Interviewer: The target is deoxyuridine 5'-triphosphate nucleotidohydrolase from a Thermoprotei archaeon.

Target sequence: MILSKQEILEMIKSEPPLVKDFIDLEIQLQPAGIDLTLRQVFNIKDKGQLDFTNDERIIPKREKLTFNSQGWVFLPPGEYLVQYNEIIQLPLNIAALGKPRSSLLRMGATVFSAVWDPGYKGRGFGLLVVFNKHGISLKKNSRILQLSFLKLSTKAREGYKGLYLGEGLLQR

Starting minibinder: GRREEARAFFRLIAKNGDAEFAKQMEKQLEGYKSDEEKLKIVAEFVKPGYKNTPELQELVKKYPV

Predicted structure:
């Protein structure tokens, strides 16, 4: 079951809140999700490596891109890592899925998101891909991803314990 | 030429407090083949009220935001 707008709002008011550091809930809340906003954009540097156990996993370094004084960044065709402003705190009975906003798709770009596991806490990341040969411009705090929340039929016994737990909470 | 005009816009952006952004954008556009396209893109980031020479003021009028 996907959480409705009212269910999301109720869980935001709960402790621990489902979502923190949103900008404006009236704009961000949708009938079946919440829009997440752009915090940072990065170039991906170096090769990556992935195996079955993650024992040989190497996550590429990233290089932060700068917004101008008006809050804009220009993004030519290519791939970028993006971080969202919102802190997501998933209880053990809730997972999340994200999809790009249609505005982003209509300008020839997308953002890919992994499954957000129960127990995850952090400022999430996505893979932004710009296919538009003319590039796109994004403003800091643009709404780029809609996140929907799914109730598990049974509660997870253990929450997310992966590498990214707590990411974005201790930003330097 | 168009290349010189684009450089003037990068310098204008840098002079107005966005030097890191200007360097970043110049590098981002190195792969573009058309100086006209580069100029159109960089001109969008020149804002009203930037301090510039009379020559740059004419360029800003030519490529409005």
């Amino acid at each position: 079951m996907i959480l409705s707008k009212q269910e999301i709002l109720e869980m935001i008011k709960s402790e621990p809140p489902l979502v923190k550091d949103f900008i404006d809930l009236e704009i961000q809340l949708q009938p079946a999700g919440i829009d997440l906003t752009l915090r940072q954009v990065f170039n991906i540097k170096d090769k990556g490596q992935l195996d079955f156990t993650n024992d040989e996993r190497i996550i590429p370094k990233r290089e932060k891109l700068t917004f101008n004084s008006q809050g804009w960044v220009f993004l030519p065709p290519g791939e970028y890592l993006v971080q969202y402003n919102e802190i997501i705190q998933l209880p053990l009975n809730i997972a999340a899925l994200g999809k790009p906003r249609s505005s982003l798709l209509r300008m020839g770009a997308t953002v890919f998101s992994a499954v957000w596991d129960p127990g995850y806490k952090g400022r999430g990341f996505g893979l932004l891909v710009v296919f538009n040969k003319h590039g796109i411009s994004l403003k800091k705090n643009s709404r780029i991803l809609q996140l929907s929340f799914l109730k598990l039929s049974t509660k997870a016994r253990e929450g997310y314990k992966g590498l990214y737990l707590g990411e974005g909470l201790l930003q330097r | 030429g168009r290349r010189e005009e684009a450089r003037a816009f990068f310098r204008l952006i840098a002079k107005n407090g966005d030097a890191e952004f200007a360097k970043q954008m110049e590098k981002q556009l190195e792969g573009y083949k058309s100086d006209e396209e580069k100029l159109k893109i960089v001109a969008e980031f020149v804002k009203p009220g930037y301090k510039n020479t009379p020559e740059l003021q004419e360029l800003v009028k030519k490529y409005p935001v």

Designer: Nothing here has been made or measured; all structures and binding effects are predictions.

Interviewer: Should the binder substitutions D18E, Q28M and F45N go into affinity maturation?

Designer: No; predicted binding falls sharply, and the mutant has no reliable placement on the target. In the starting binder, Asp18 hydrogen-bonds to target Ser69, Gln28 bonds to the backbone of target Phe74, and Phe45 rests against target Trp72 and Phe74. Glutamate may overreach, methionine lacks the bonding amide, and asparagine offers little nonpolar surface, but their effects can't be separated.

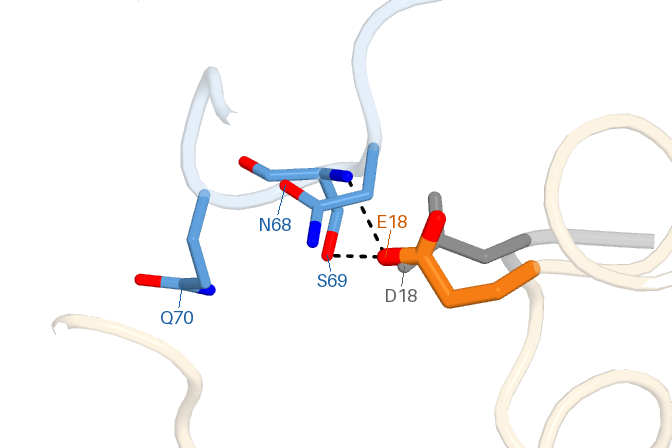
D18E beside target Asn68, Ser69 and Gln70, with the old side chain gray, the new one orange and target residues blue. In every panel, a dashed line is a polar contact in that particular model; the description keeps to bonds found in a majority of the models.

Interviewer: Is the mutant with Q24S, M25W and F45I a weaker or stronger partner?

Designer: Much weaker, the prediction suggests, with no dependable bound structure. On the binder's second helix, Gln24 normally reaches the backbone of target Thr66, and Met25 touches target Phe74. Serine may be too short and tryptophan too bulky, while isoleucine lacks the flat face that Phe45 offers the target's rings.

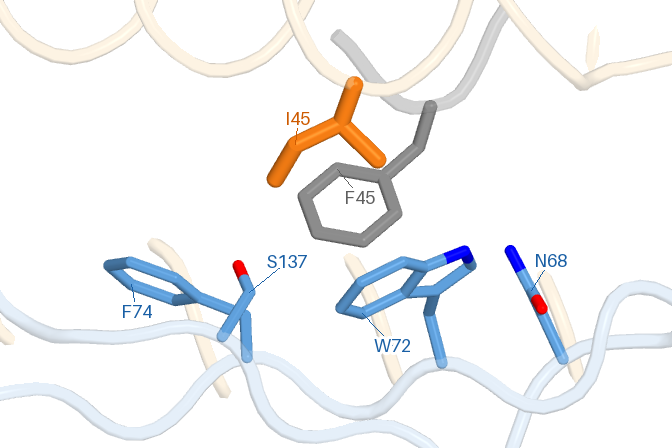
F45I, overlaid on the earlier pose, with target Asn68, Trp72, Phe74 and Ser137.

Interviewer: Assume L29Q and K47R are introduced. Is binding predicted to drop?

Designer: Yes, steeply, and the binder's position becomes uncertain. Its Leu29 lies against target Phe74, and its Lys47 against target Gln70. Arginine keeps the positive charge, so I suspect the polar glutamine beside a hydrophobic ring, though neither substitution appears alone.

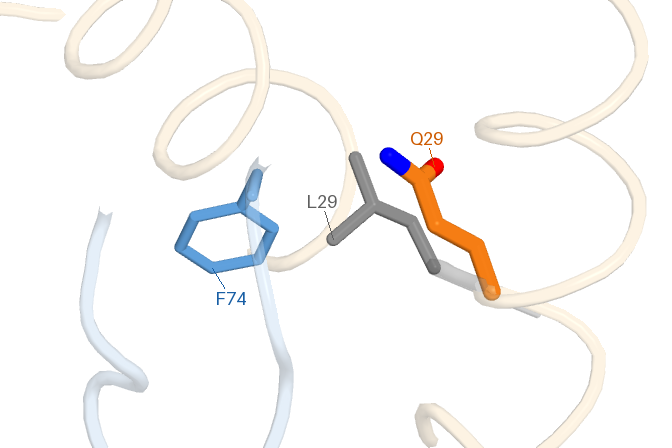
L29Q next to target Phe74.

Interviewer: Is binding enhanced by D18Y, Q24E and F45L?

Designer: No, it's predicted to be greatly diminished, with no convincing complex. Tyrosine may not fit where binder Asp18 meets target Asn68 and Ser69. Glutamate can't donate a hydrogen bond as binder Gln24 can, and leucine probably covers target Trp72 and Phe74 less well. We stay with the starting design.

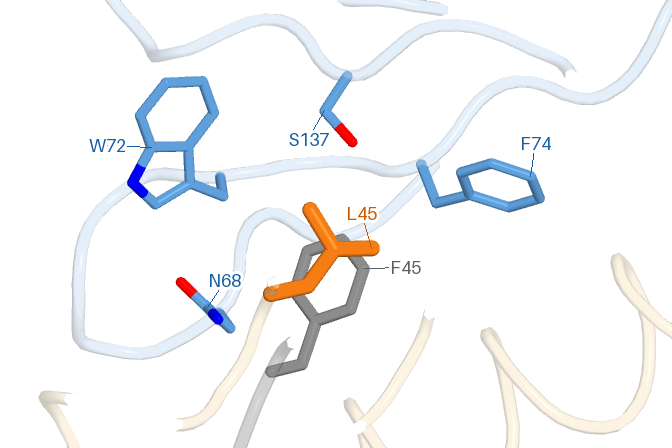
F45L, superimposed on the earlier pose, near target Asn68, Trp72, Phe74 and Ser137.

Interviewer: State how G31Y and G49N alter the interaction.

Designer: The predicted interaction is enhanced, and this mutant becomes the current lead. Neither glycine has a lasting target contact. Now Tyr31, on the binder's second helix, lies against target Pro76 and Pro77, and Asn49, on its third, meets target Trp72. Aromatic rings stack well with prolines, so added contact at either site could help. Binder Tyr32 and Tyr50 also gain hydrogen bonds, to the target's Lys133 backbone and Asn68 respectively, while binder Lys47 leaves target Gln70.

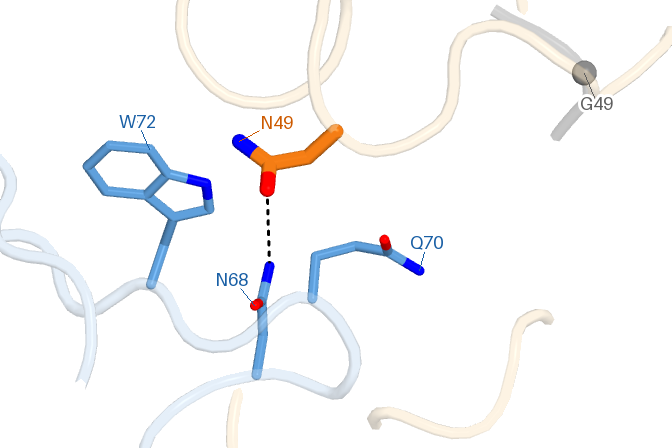
G49N with target Asn68, Gln70 and Trp72, the old binder laid onto the new pose.

Interviewer: Should I41T and N49G go forward into maturation?

Designer: No; they seem to undermine predicted binding. Threonine at binder position 41 still touches target Phe74, but is smaller and more polar than isoleucine. Gly49 gives up target Trp72 and only grazes Gln70. Either could account for the decline, which comes despite a new bond from binder Tyr32 to the backbone of target His134.

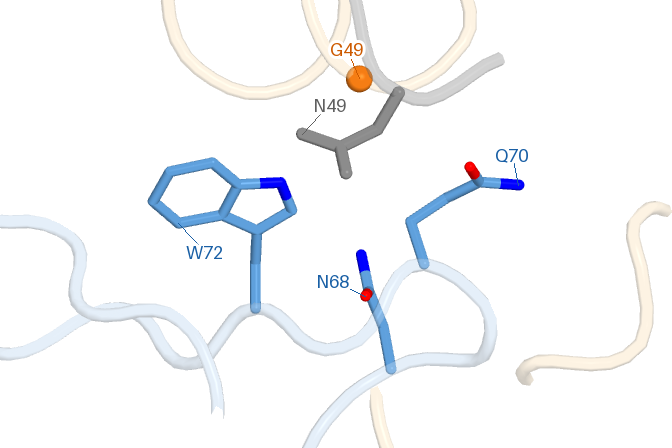
N49G near target Asn68, Gln70 and Trp72.

Interviewer: Do F21I, Q24L and Q28M make a weaker or stronger partner?

Designer: Far weaker, it appears from the prediction, which finds no trustworthy arrangement. In the current lead, Phe21 sits against target Phe67, Asn68 and Val73, a spread isoleucine may not cover. The other substitutions remove the amides that bond to the target backbone at Thr66 and Phe74.

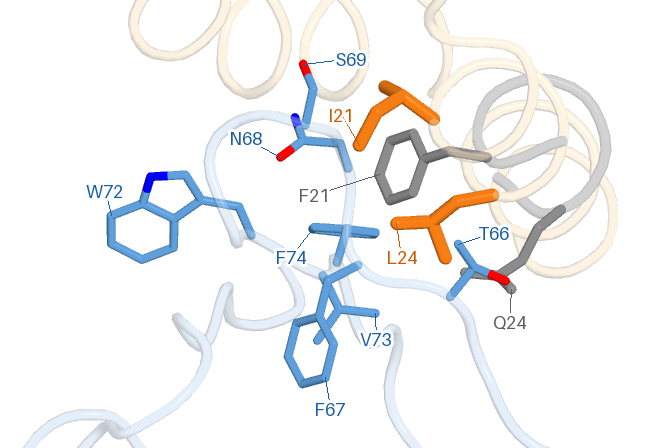
F21I and Q24L, overlaid on the earlier pose, with target Thr66, Phe67, Asn68, Ser69, Trp72, Val73 and Phe74.

Interviewer: Suppose we introduce Q28M and Y31I. Does predicted binding drop?

Designer: No, it stays about level, so the current lead stands. Binder Met28 loses the bond to target Phe74's backbone but nestles among target Leu65, Leu75, Pro76 and Tyr80. Binder Ile31 keeps both proline contacts. That hydrogen bond therefore looks dispensable, and Q28M is unlikely to explain the earlier collapses by itself.

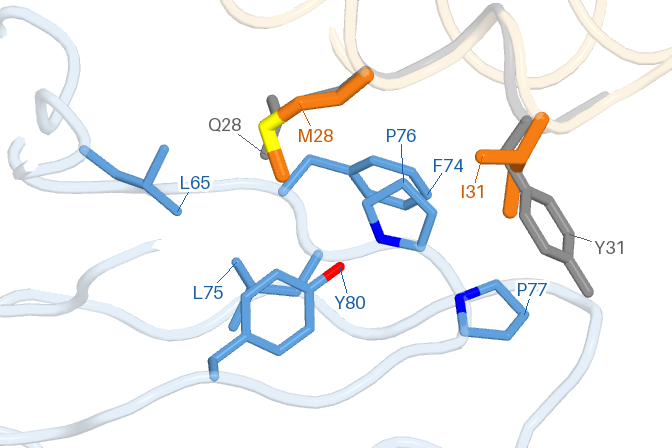
Q28M and Y31I among target Leu65, Phe74, Leu75, Pro76, Pro77 and Tyr80.

Interviewer: Do D18Y and N49L enhance binding?

Designer: No, the expected binding is much diminished, and the mutant can't be placed with confidence. Binder Asp18, in a loop, bonds to both the side chain and backbone of target Ser69, which a bulky tyrosine is unlikely to reproduce. Leucine might suit target Trp72, which binder Asn49 touches, but its own effect is hidden here.

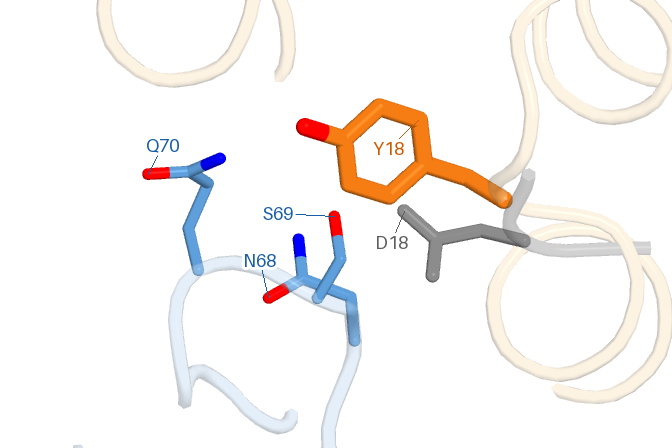
D18Y, laid onto the earlier pose, beside target Asn68, Ser69 and Gln70.

Interviewer: What do Y31G and I41N do to the interaction?

Designer: They greatly diminish it in the prediction. Binder Gly31 no longer reaches target Pro76 and Pro77, although binder Tyr32 picks up Pro77. Binder Asn41 still touches target Phe74, but with a polar amide. The starting design also has Gly31, so losing the hydrophobic isoleucine probably contributes to a fall this large.

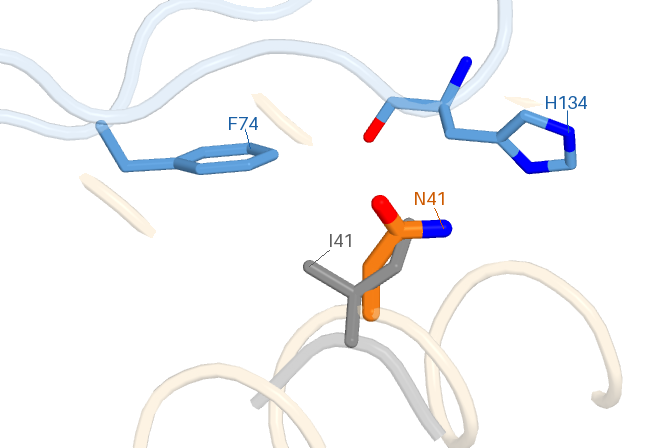
I41N with target Phe74 and His134.

Interviewer: Do F21Y and Y32F belong in the maturation round?

Designer: They're optional; predicted binding seems unaffected, and the current lead stays. Binder Tyr21 keeps the ring's contacts and adds a bond to target Phe74's backbone. Binder Phe32 loses the bond to target Lys133's backbone but extends from Pro76 to Phe74 and Pro77. Binder Glu20 and Gln24 also lose some contact with target Thr66. Gains and losses may cancel, with both rings preserved.

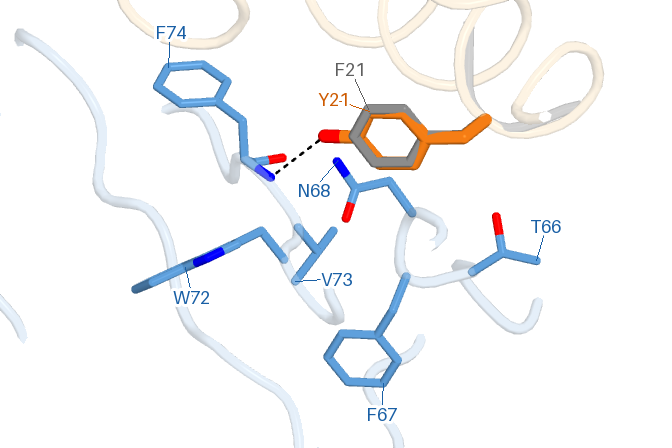
F21Y amid target Thr66, Phe67, Asn68, Trp72, Val73 and Phe74.

Interviewer: With Y31W, F45E and Y50F, is the binder a weaker or stronger partner?

Designer: A much weaker one, as modelled. Binder Glu45 bonds to target Ser137 but abandons Trp72 and Phe74. Binder Trp31 keeps only Pro77 of the target's proline pair, and binder Phe50 lacks the hydroxyl that bonded to target Asn68. Trading an aromatic contact for a charged group is plausibly the largest cost.

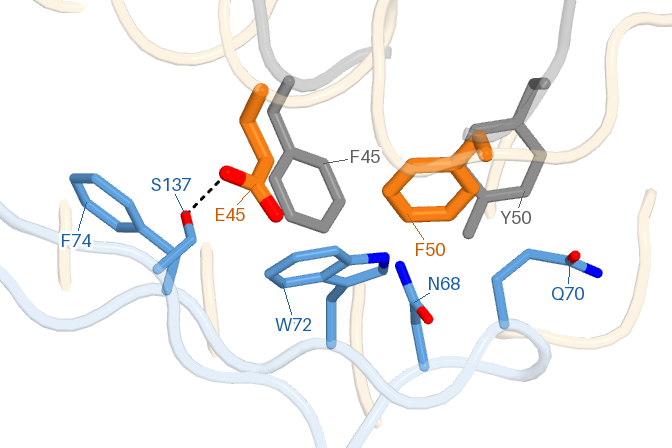
F45E and Y50F with target Asn68, Gln70, Trp72, Phe74 and Ser137.

Interviewer: Assume E20K, Q28A and T53D are made. Is binding predicted to drop?

Designer: No, it's predicted to rise, and all three pass into the current lead. Binder Lys20 only brushes target Thr66, where glutamate made a hydrogen bond, and binder Phe21 regains contact there. Binder Ala28 keeps target Pro76 without the bond to Phe74, while position 53 makes no steady contact before or after. Alanine favors helices, which might help, but the contacts don't explain the gain.

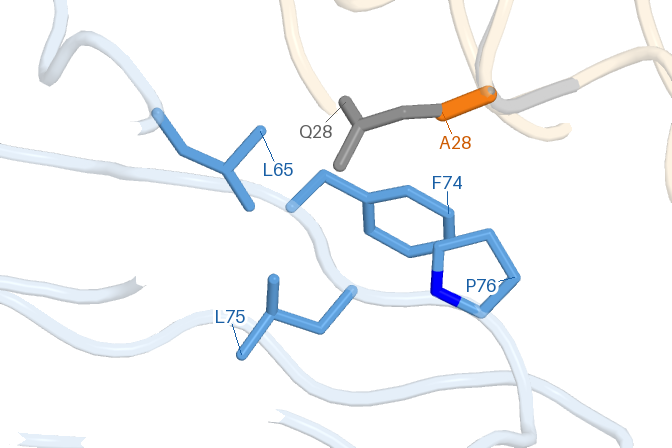
Q28A near target Leu65, Phe74, Leu75 and Pro76.

Interviewer: Is binding enhanced by A19V, P48V and N49G?

Designer: Yes, enhanced in the prediction, so this mutant is now the current lead. Binder Val48 reaches target Trp72, which the proline didn't. Binder Gly49 leaves Trp72 and bonds to target Asn68 through its backbone, replacing asparagine's bond. In the following loop, Tyr50 trades its bond to Asn68 for close contact, and the Lys51 backbone bonds to target Gln70. Binder Val19 stays off the target. N49G was part of a weaker mutant earlier, so context may matter: here valine takes over the Trp72 contact.

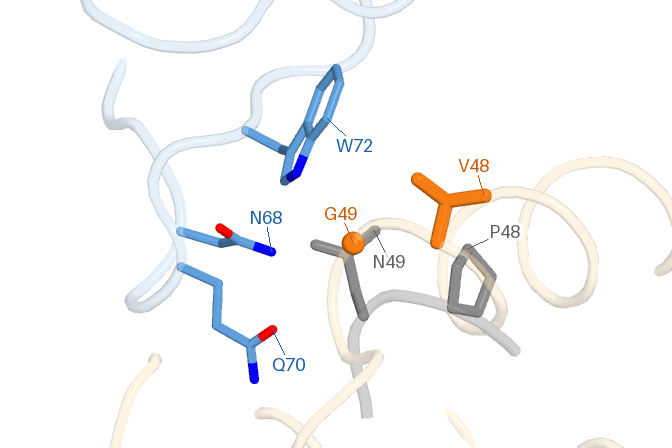
N49G and P48V beside target Asn68, Gln70 and Trp72.

Interviewer: State how E5N and I13M change the interaction.

Designer: It is predicted to be severely diminished, with no settled binding position. Both residues are in the binder's first helix and have no steady target contact, so the interface offers no explanation. The substitutions might disturb the binder's own fold.

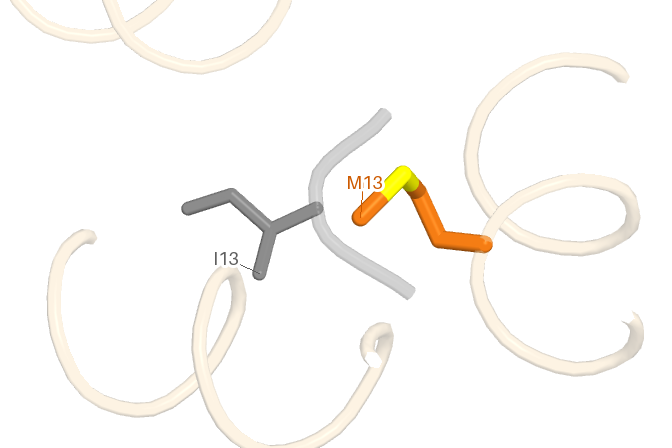
I13M, overlaid on the earlier pose, with no target residue close enough to draw.

Interviewer: Should maturation include A28V, F45L and K51E?

Designer: No; predicted binding suffers badly, and no credible complex emerges. Binder Phe45 again loses the ring that meets target Trp72 and Phe74. Branched valine suits a helix less than binder Ala28, next to target Pro76. Binder Lys51 bonds to target Gln70 through its backbone, which glutamate could retain, though the charge reverses.

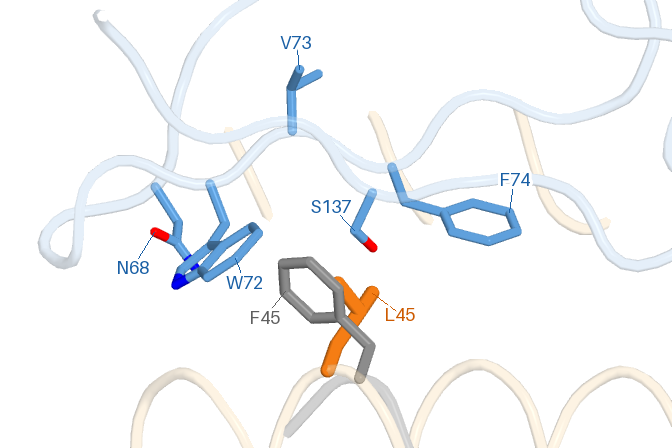
F45L with target Asn68, Trp72, Val73, Phe74 and Ser137.

Interviewer: Is the mutant carrying F21W, Y32L and D53S a weaker or stronger partner?

Designer: Far weaker, by prediction, and its placement is unreliable. Tryptophan may crowd the spot where binder Phe21 meets target Thr66 and Asn68. Leucine removes both the ring that binder Tyr32 sets against target Phe74 and Pro76 and its bond to the Lys133 backbone. Binder Asp53 only skims target Gln70, making it a less obvious suspect.

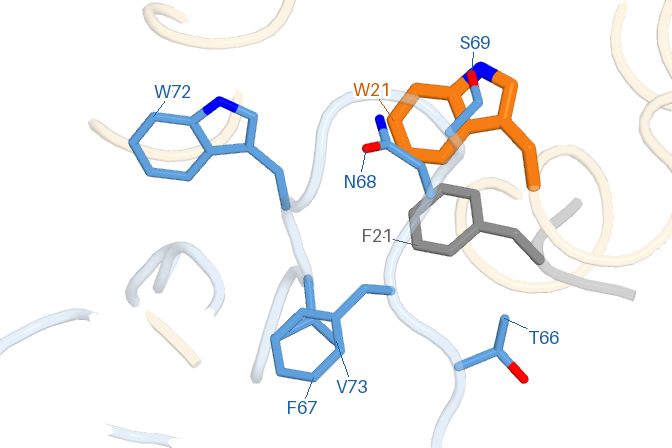
F21W, superimposed on the earlier pose, among target Thr66, Phe67, Asn68, Ser69, Trp72 and Val73.

Interviewer: Assume Q24R, Y31Q and Y50K go in. Is binding predicted to drop?

Designer: Yes, heavily, again without a well-defined complex. Arginine may be too long to copy binder Gln24's bond to the backbone of target Thr66. The other substitutions replace the rings lying against target Pro76, Pro77 and Asn68 with flexible polar chains. Any of these could contribute.

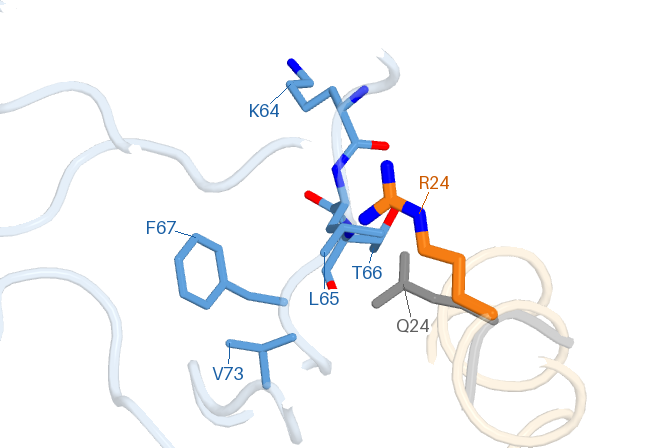
Q24R, laid onto the earlier pose, near target Lys64, Leu65, Thr66, Phe67 and Val73.

Interviewer: Which design comes out best?

Designer: The current lead, which differs from the start by A19V, E20K, Q28A, G31Y, P48V and T53D, with position 49 back to glycine. Its predicted binding is far better than the start's, and its modelled interface is confident.

Final sequence: GRREEARAFFRLIAKNGDVKFAKQMEKALEYYKSDEEKLKIVAEFVKVGYKNDPELQELVKKYPV

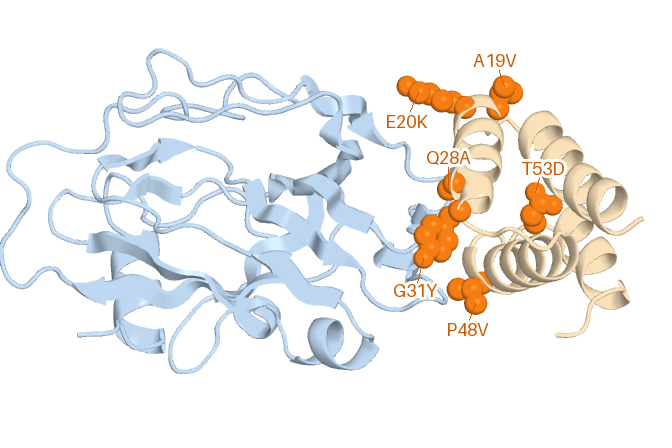
The final complex, with the target pale blue, the binder pale orange and side chains that differ from the start as orange spheres.

Interviewer: What does this target want from a binder?

Designer: The predictions favor hydrophobic cover for the target's Trp72 and Phe74, supplied by binder Met25, Leu29, Tyr32, Ile41, Phe45 and Val48. The target's Pro76 and Pro77 suit tyrosine or isoleucine at binder position 31, with alanine sufficient at 28. Binder positions 21 and 32 accept phenylalanine or tyrosine.

Along the target loop from Thr66 to Gln70, they favor well-placed hydrogen bonds from binder Asp18, Gln24 and the backbone of Gly49 and Lys51, with Tyr50 against target Asn68.

They argue against replacing binder Asp18, Gln24 or Phe45, putting polar residues at 29 or 41, or assuming that the first helix is free to change. Because substitutions always come in groups here, each single-position preference remains an inference.